# Reading a nanobody interface on a Sel1 repeat protein

The target is a Sel1 repeat domain-containing protein from the fungus Gigaspora margarita, or possibly one domain of it. The binder is a 119-residue nanobody.

Target sequence: MGNDAGTFNVGLCYKLGTGVEKDEKKAFEYYKKSAEMGVADGMYYVGEFYRLGIVVEKNIDIAFEWYPLLNHILVIEQNMNFFNGYHMINLKILKR

Starting design: EVQLVESGGGLVQPGGSLRLSCAASGRTLSTYLVGWFRQAPGQEREFVALIFLRTGSTDYSDSAKGRFTISRDNAKNTVYLQMNSLKPEDTGVYFCAARDRGEPGYAYWGQGTQVTVSS

Here is the predicted structure of the unmutated complex.
């Protein structure tokens, strides 16, 4: 089921205040619903909320479990930093 | 590769209980995220519960909280869903799914087991 990206986008609207009043609790609820269905962006933002303690108590171990793209995040940072001469591990095979 | 096989479904009266099993083969799931999903005819697949097998941390849908319990037996490479106080709206095919840590989503799905709650 791929329409859970729409659920993530509703969460983003509440985060940014686009078309609705900003509401971080609602943003988290929608991010969480999308994450539970396996939507990567939802998982990432649920992880961020736990890492930073937004809406939920800060918990780095829970954040780490939610990040669906820990290596993807590192690959994005590595690709950005690769052109600056860092030693990097390319994990693009995880996207396949 | 990972293969998931659900079992334990059946016909039960409202108020009854069932225990579903999700047995994994091919690889040990000790670091995977495992989720249970259900789908009734003509409806979209619905999240029920999940467990992070590394830590044992769990999460539940609103409809499952207080009635369902997800658990694990790492020695048997198996995840369970204990379903109590079953209602007709719990009827559907129940699937387990697994995500390796770091993957963008659930890569492995079982074939499903039917749960029917009716008088």
């Amino acid at each position: 089921m791929g329409n859970d990206a729409g659920t993530f986008n509703v969460g983003l609207c509440y985060k940014l205040g686009t078309g609705v009043e900003k509401d971080e609790k609602k943003a988290f609820e929608y991010y969480k619903k999308s994450a539970e269905m396996g939507v990567a962006d939802g998982m990432y933002y649920v992880g961020e909320f736990y890492r930073l303690g937004i809406v939920v108590e800060k918990n780095i171990d829970i954040a780490f479990e939610w990040y669906p793209l820990l290596n993807h995040i590192l690959v994005i940072e590595q690709n950005m930093n690769f052109f600056n001469g860092y030693h990097m591990i390319n994990l693009k095979i995880l996207k396949r | 590769e990972v293969q998931l096989v659900e079992s334990g479904g059946g016909l039960v009266q409202p108020g009854g209980s069932l225990r579903l099993s999700c047995a994994a083969s091919g690889r040990t799931l000790s670091t995977y995220l495992v989720g249970w999903f259900r789908q009734a005819p003509g409806q979209e697949r619905e999240f029920v519960a999940l467990i992070f097998l590394r830590t044992g941390s769990t999460d539940y849908s609103d409809s499952a909280k207080g009635r369902f319990t997800i658990s694990r037996d790492n020695a048997k490479n198996t995840v369970y869903l204990q379903m109590n106080s079953l209602k007709p709206e719990d009827t559907g095919v129940y699937f387990c799914a697994a995500r390796d840590r770091g993957e963008p989503g659930y890569a492995y799905w079982g074939q499903g087991t039917q749960v029917t709650v009716s008088s």

The starting design leans on the target with its framework and two of its binding loops, CDR2 and CDR3. In the framework, Phe37 and Phe47 rest against target Met37 and Glu36, while Glu44 hydrogen bonds to target Asn3. Numbering runs sequentially along each chain rather than by an antibody scheme.

In CDR2, Leu50 and Phe52 meet target Trp66, and Arg54 and Asp59 form salt bridges with target Glu65 and Lys32. In CDR3, Arg99 lies against target Met43, Arg101 against target Phe64, and Tyr106 against target Met37 and Gly38.

All structures and effects on binding here are computed predictions, not measurements. Each variant changes the binder, starting from the best design so far, and is compared with that design.

## 1. Arg99→Asn

Problem: Will the target be bound less tightly after Arg99→Asn?

Solution: Yes, far less tightly, the prediction says. Arg99 in CDR3 touches target Met43 and hydrogen bonds to the backbone of target Glu65. With asparagine, no reliable pose emerges. The shorter, neutral side chain probably loses those contacts with nothing to compensate, so the starting design stays.

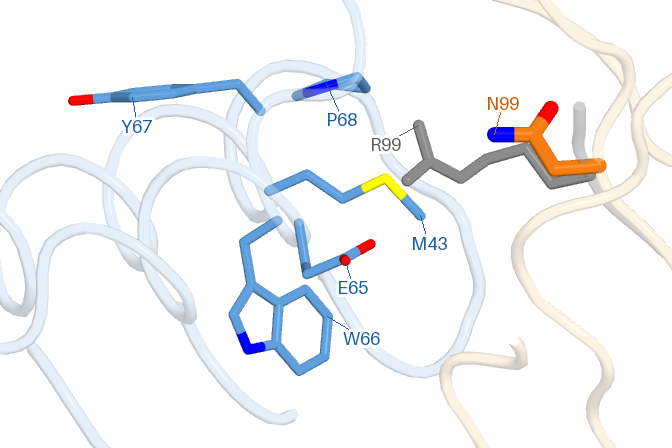
Arg99→Asn on the earlier pose, with the old side chain gray, the new one orange, and target residues including Met43 and Glu65 blue. Throughout, dashed lines are the polar contacts of just the one model drawn; the text counts only contacts that most of the models share.

## 2. Tyr106→Phe

Problem: Does Tyr106→Phe make this a better or a worse binder?

Solution: A much worse one, as modelled. Tyr106 in CDR3 covers target Met37 and Gly38 and hydrogen bonds to the backbone of target Glu36. Phenylalanine keeps the ring but lacks the hydroxyl, and the binder's placement becomes uncertain. This suggests the hydrogen bond matters, and tyrosine stays.

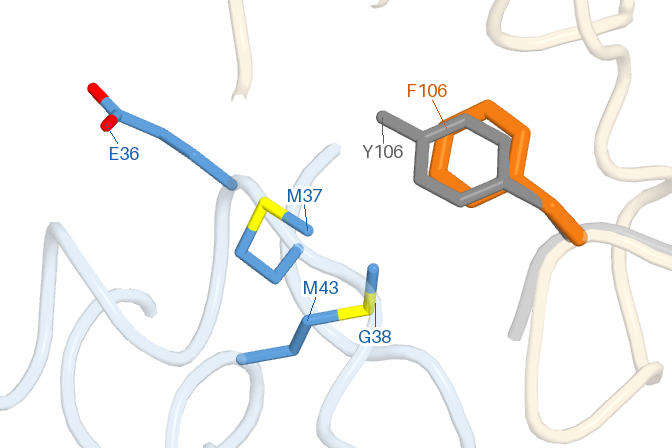
Tyr106→Phe on the earlier pose, beside target Glu36, Met37, Gly38 and Met43.

## 3. Phe52→Tyr

Problem: Does Phe52→Tyr improve recognition of the target?

Solution: No, predicted recognition worsens sharply. Phe52 in CDR2 sits against target Glu65 and Trp66, and the tyrosine variant has no dependable pose. An added hydroxyl may be hard to fit or satisfy there. The change is dropped.

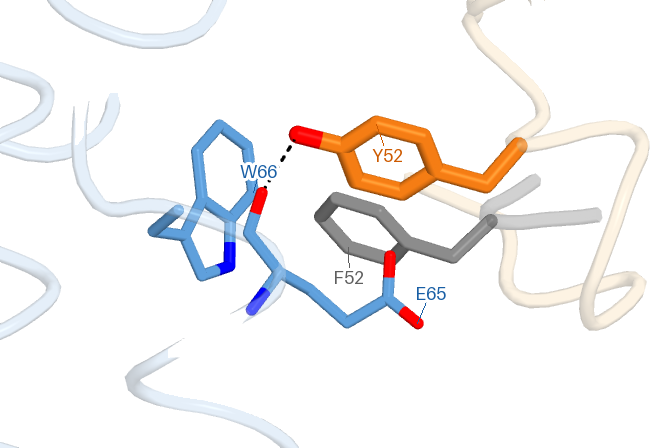
Phe52→Tyr beside target Glu65 and Trp66.

## 4. Pro104→Gly

Problem: How does Pro104→Gly stack up against the best design so far?

Solution: Ahead of it in predicted binding, so the change is kept. Both residues only graze the target around Gly38, Val39, Ala40 and Met43. The new contact appears elsewhere in CDR3, where Arg101 gains a salt bridge to target Glu65. Swapping rigid proline for flexible glycine plausibly lets the loop settle into a better shape.

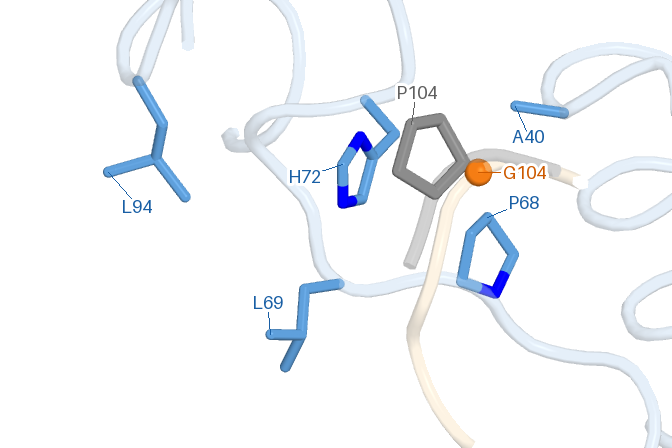
Pro104→Gly with target Ala40, Pro68, Leu69, His72 and Leu94.

## 5. Tyr106→Ala

Problem: Will Tyr106→Ala loosen the hold on the target?

Solution: Yes, the computed hold is far weaker, and tyrosine is retained. Alanine has neither the hydroxyl to reach the backbone of target Glu36 nor the ring to cover target Met37 and Gly38. Losing both probably explains why no convincing complex forms.

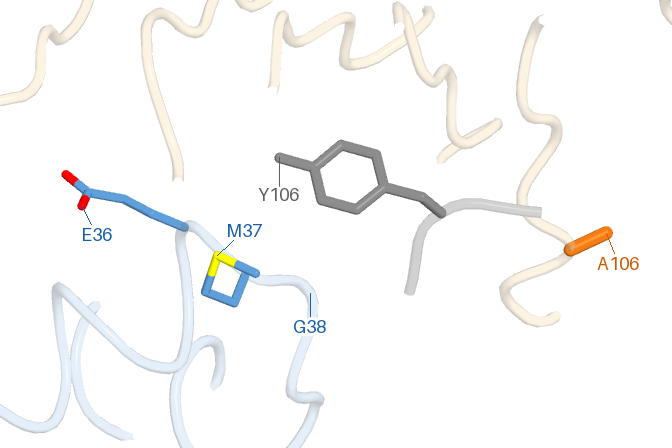
Tyr106→Ala on the earlier pose, beside target Glu36, Met37 and Gly38.

## 6. Leu33→Ala + Phe52→Val

Problem: Is the binder better or worse with Leu33→Ala + Phe52→Val?

Solution: Far worse in the prediction, and neither change is kept. Leu33 in CDR1 only brushes target Trp66, while Phe52 presses on both target Trp66 and Glu65. Shrinking the two leaves the pose unresolved. Lost hydrophobic contact is a likely cause, though the pair cannot show which change is responsible.

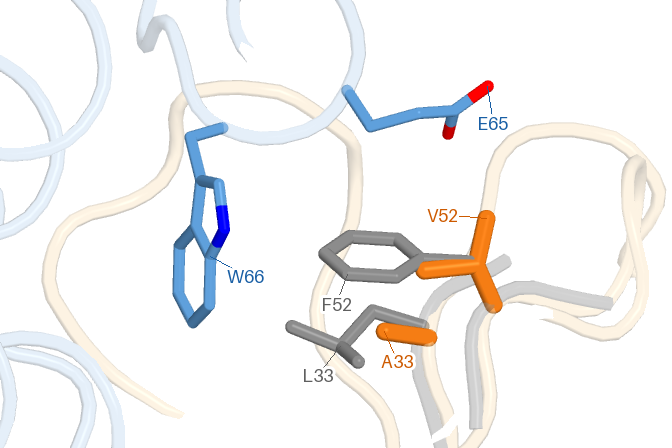
Leu33→Ala + Phe52→Val on the earlier pose, beside target Glu65 and Trp66.

## 7. Phe52→Leu

Problem: Does Phe52→Leu confer better recognition?

Solution: No, modelled recognition falls steeply, so phenylalanine stays. Leucine is still hydrophobic, yet gives no trustworthy placement. Together with the tyrosine result, this suggests that target Glu65 and Trp66 suit a flat aromatic ring without a polar tip.

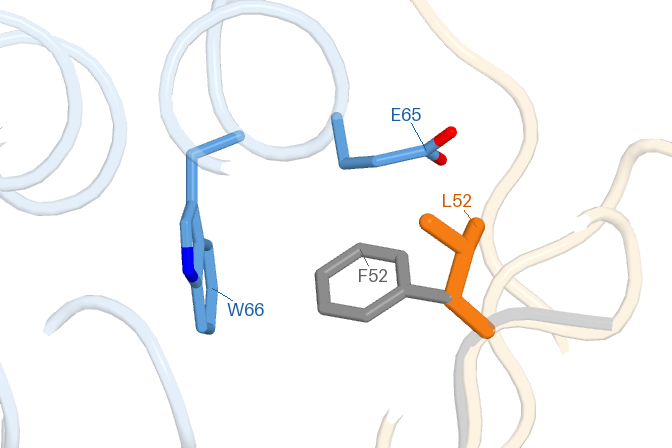
Phe52→Leu beside target Glu65 and Trp66.

## 8. Arg101→Tyr

Problem: Where does Arg101→Tyr stand against the best design so far?

Solution: Far behind in predicted binding, and it is set aside. Arg101 now rests on target Phe64 and pairs with target Glu65. Tyrosine offers a packing surface but cannot make a salt bridge, which may be why the variant finds no clear pose.

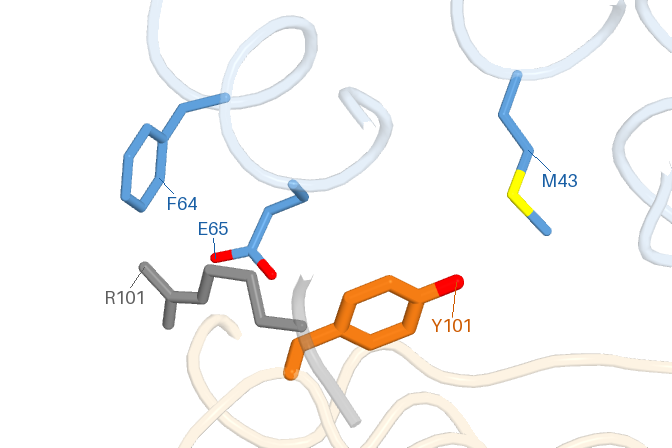
Arg101→Tyr on the earlier pose, beside target Met43, Phe64 and Glu65.

## 9. Arg54→Tyr + Gly104→Arg

Problem: Will the target be held less tightly after Arg54→Tyr + Gly104→Arg?

Solution: Yes, much less tightly as computed, so both are dropped. The binder adopts a different pose. Where Arg54 had a salt bridge to target Glu65, Tyr54 lies against target Pro68 and Leu69, and Arg104 in CDR3 finds no lasting partner. Either the lost charge pair or the added bulk in the loop could be responsible.

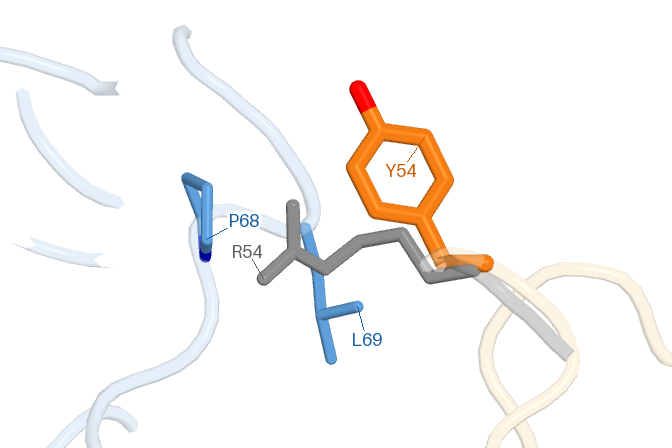
Arg54→Tyr beside target Pro68 and Leu69, with the old binder laid onto the new pose.

## 10. Arg99→Gly + Gly104→Pro

Problem: Does Arg99→Gly + Gly104→Pro give a better or a worse binder?

Solution: A far worse one by prediction, and neither change is adopted. At this stage Arg99 touches target Met43 and hydrogen bonds to the target backbone at Glu65, Trp66 and Tyr67. Glycine removes that side chain, while proline undoes the earlier helpful change. No firm pose results, and the two effects cannot be separated.

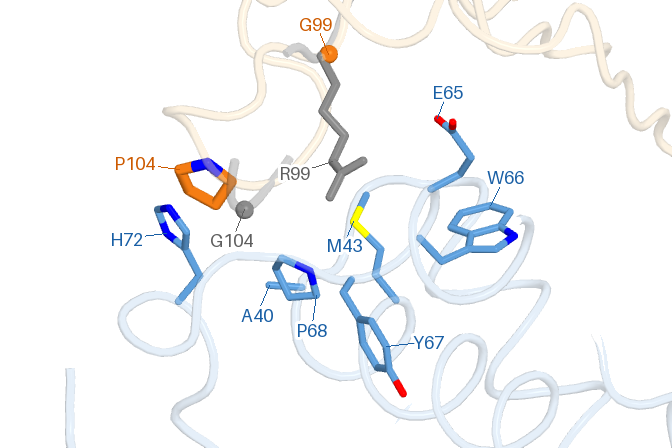
Arg99→Gly + Gly104→Pro on the earlier pose, with target residues including Met43, Glu65, Trp66 and Tyr67.

## 11. Ser57→Arg + Arg99→Gly

Problem: Does Ser57→Arg + Arg99→Gly improve recognition of the target?

Solution: Yes, predicted recognition improves, and both changes carry forward. Ser57 in CDR2 had no consistent contact, whereas Arg57 lies along target Ile62 and forms a salt bridge with target Glu65. Gly99 gives up the old arginine's contacts.

The pose shifts too. Binder Thr55 gains a hydrogen bond to target Glu65, while binder Arg54 and Arg101 lose their salt bridges to it. Arg101 also leaves target Phe64, and Arg54 ends up near the like charge of target Arg96. The new CDR2 contacts may make up for losing Arg99, but neither change is tested alone.

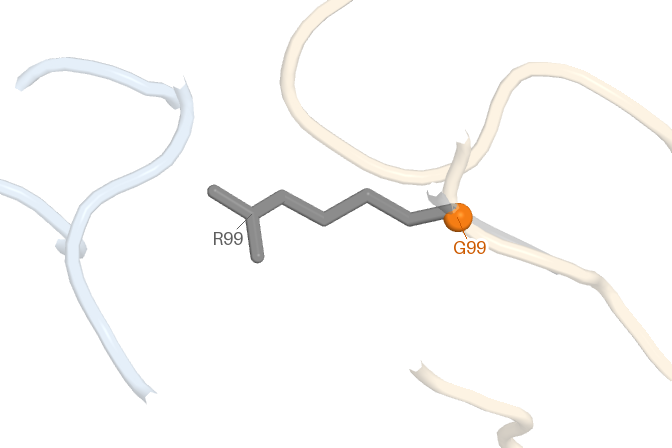
Arg99→Gly with the old binder laid onto the new pose and no target residue close enough to draw.

## 12. Arg101→Tyr

Problem: How does Arg101→Tyr compare with the best design so far in this new setting?

Solution: Far behind it in modelled binding, so arginine stays. Arg101 now touches target Ile73, while tyrosine meets target Leu69 instead and the pose moves. With no salt bridge to lose this time, arginine's flexible reach or hydrogen bonding may matter as well as its charge.

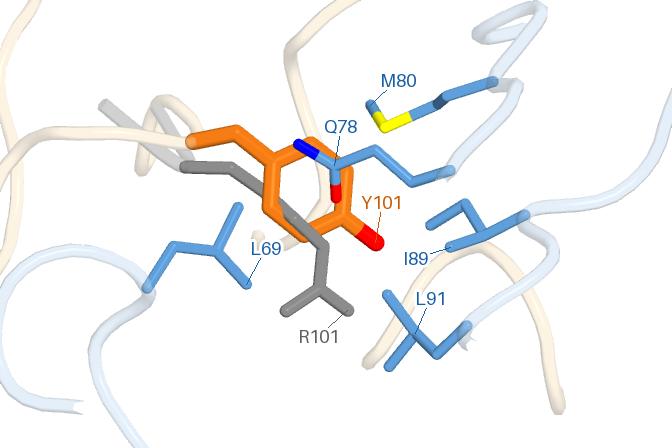
Arg101→Tyr with target residues including Leu69, Gln78 and Met80, and the old binder laid onto the new pose.

## 13. Arg54→Tyr + Tyr106→Phe

Problem: Will binding be weaker after Arg54→Tyr + Tyr106→Phe?

Solution: Yes, it is expected to be far weaker, and the pair is discarded. Replacing Arg54 removes a positive charge near target Arg96, but Phe106 cannot hydrogen bond to the backbone of target Glu36. The binder cannot be placed reliably. Tyr106→Phe was damaging alone and could be enough to explain this.

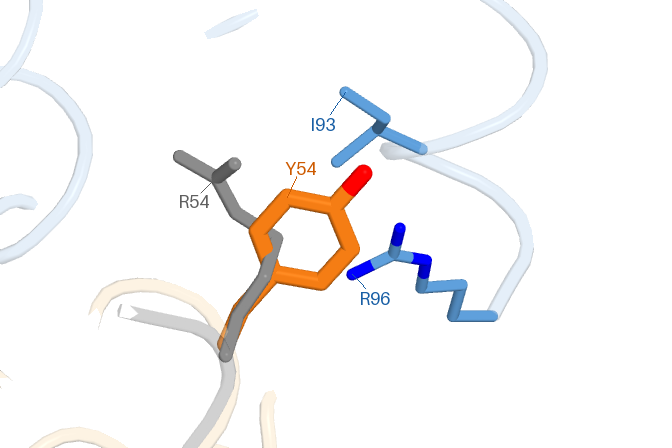
Arg54→Tyr on the earlier pose, beside target Ile93 and Arg96.

## 14. Gly102→Ser

Problem: Does Gly102→Ser turn this into a better or a worse binder?

Solution: A better one, as predicted, and serine is kept. This CDR3 position only skims target Leu69 before and after. Elsewhere, binder Arg101 gains packing against target Leu69, and binder Arg57 against target Glu65. Serine allows fewer backbone shapes than glycine, so it may steady the loop in a useful conformation.

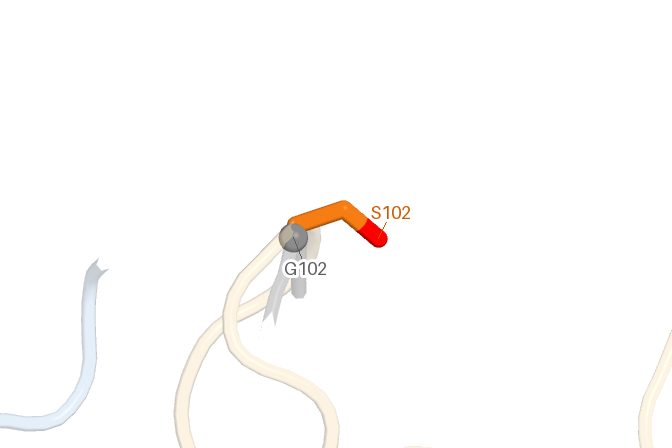
Gly102→Ser, with no target residue close enough to draw.

## 15. Ser102→Trp

Problem: Is the target recognized better with Ser102→Trp?

Solution: No, computed recognition is much worse, so serine remains. Tryptophan turns a glancing contact with target Leu69 into real packing, but neighboring binder Arg101 loses its hydrogen bond to the backbone of target Glu65. The large ring seems to cost more by disturbing its neighbor than it earns.

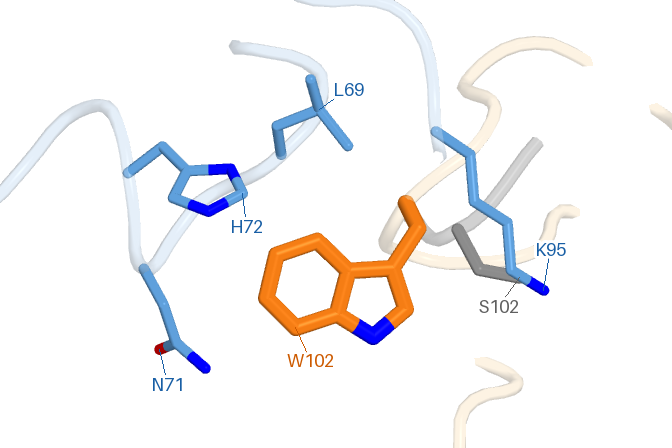
Ser102→Trp with target Leu69, Asn71, His72 and Lys95.

## 16. Arg101→Tyr

Problem: With Ser102 beside it, how does Arg101→Tyr stack up?

Solution: Far behind the best design so far in predicted binding, and it is dropped. Here Arg101 hydrogen bonds to the target backbone at Phe64, Glu65 and Tyr67, and nestles against target Leu69, Leu70 and Ile73. Tyrosine merely brushes target Pro68, His72 and Val75 in a shifted pose. One hydroxyl probably cannot replace arginine's several hydrogen bond donors.

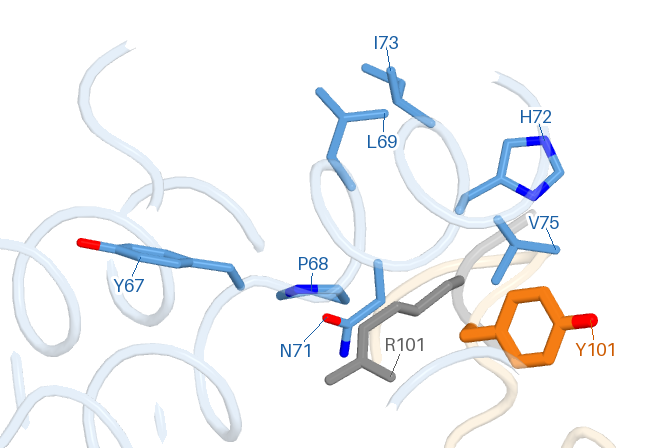
Arg101→Tyr with target residues including Tyr67, Pro68, Leu69, His72 and Ile73.

## 17. Gly104→Leu

Problem: Will the target be bound less tightly after Gly104→Leu?

Solution: Yes, far less tightly as modelled, so glycine stays. Gly104 lightly touches target Pro68 and Leu69. With leucine the pose shifts, and the new side chain only grazes target Asn81 and Phe82. The loop appears to need glycine's small size or backbone freedom here.

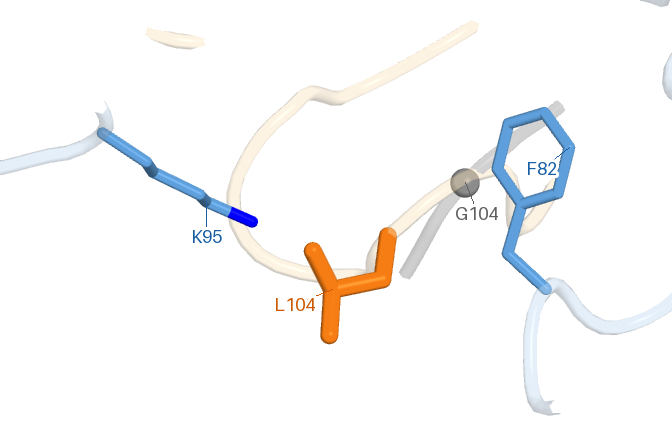
Gly104→Leu with target Phe82 and Lys95, and the old binder laid onto the new pose.

## 18. Gly105→Ser

Problem: Is Gly105→Ser a change for better or for worse?

Solution: Much for the worse in predicted binding, and it is not kept. Gly105 in CDR3 makes only faint contact with target Gly38, Met43 and Pro68, yet serine leaves no well-defined pose. The contacts do not explain this, though a side chain might distort the loop next to binder Tyr106.

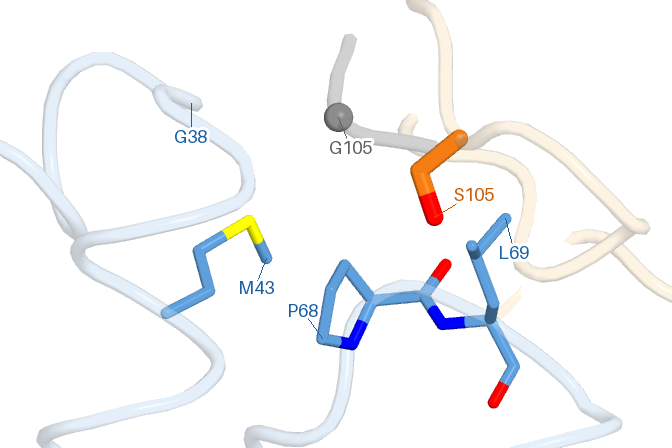
Gly105→Ser on the earlier pose, beside target Gly38, Met43, Pro68 and Leu69.

## 19. Arg54→Glu

Problem: Does Arg54→Glu confer improved recognition of the target?

Solution: No, predicted recognition worsens greatly, and arginine stays. Arg54 lies against target Arg96, so an opposite charge might seem attractive, but glutamate yields no credible pose. That contact does not account for the result. One possibility is that a negative charge suits CDR2 poorly because the loop also engages target Glu65.

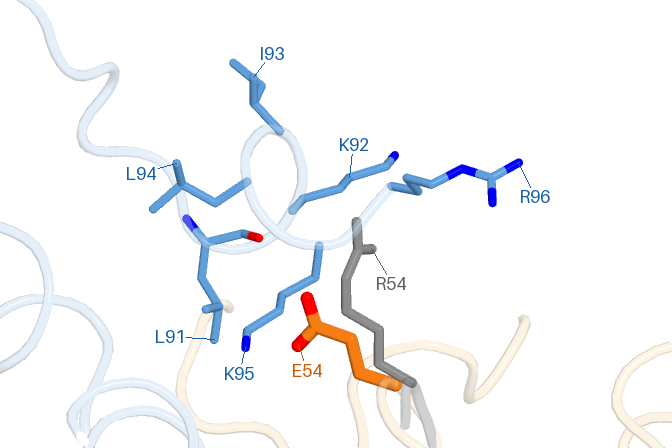
Arg54→Glu on the earlier pose, beside target residues Leu91 through Arg96.

## What this target wants from a binder

The best design overall is variant 14, which carries Ser57→Arg + Arg99→Gly + Gly102→Ser + Pro104→Gly. Its predicted binding is far better than that of the starting design, and its interface is modelled with confidence.

Final design: EVQLVESGGGLVQPGGSLRLSCAASGRTLSTYLVGWFRQAPGQEREFVALIFLRTGRTDYSDSAKGRFTISRDNAKNTVYLQMNSLKPEDTGVYFCAAGDRSEGGYAYWGQGTQVTVSS

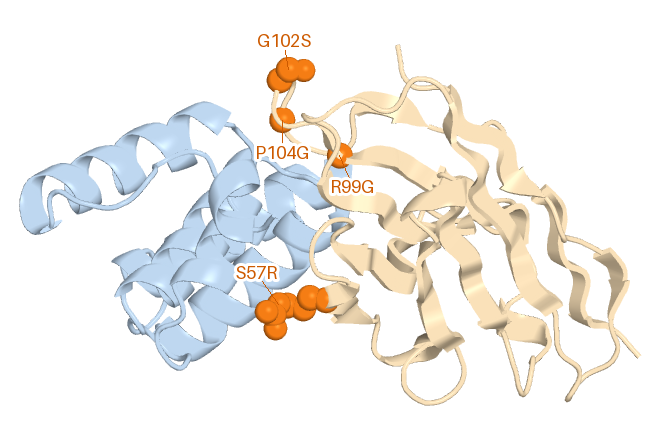
The final complex, with the target pale blue, the binder pale orange, and side chains that differ from the start as orange spheres.

The predictions favor a binder that grips two patches. Around target Glu65 and Trp66, they favor a plain aromatic ring at binder position 52, supported by Leu50, a hydrogen bond from Thr55 and a salt bridge from Arg57, which arrives together with Gly99. Binder position 101 favors arginine, which bonds to the target backbone while lying against target Leu69, Leu70 and Ile73.

Around target Glu36, Met37 and Gly38, the predictions favor tyrosine, hydroxyl included, at binder position 106, alongside framework Phe37 and Phe47. Binder Glu44, Arg45 and Asp59 add polar contacts with target Asn3, Asp4 and Lys32, although no variant tests them.

CDR3 fares best with small residues around its contact points: serine at 102 and glycine at 104 and 105. The changes to avoid, by these predictions, are added bulk at those positions, a negative charge at 54, tyrosine at 101, and even conservative replacements of binder Phe52 or Tyr106.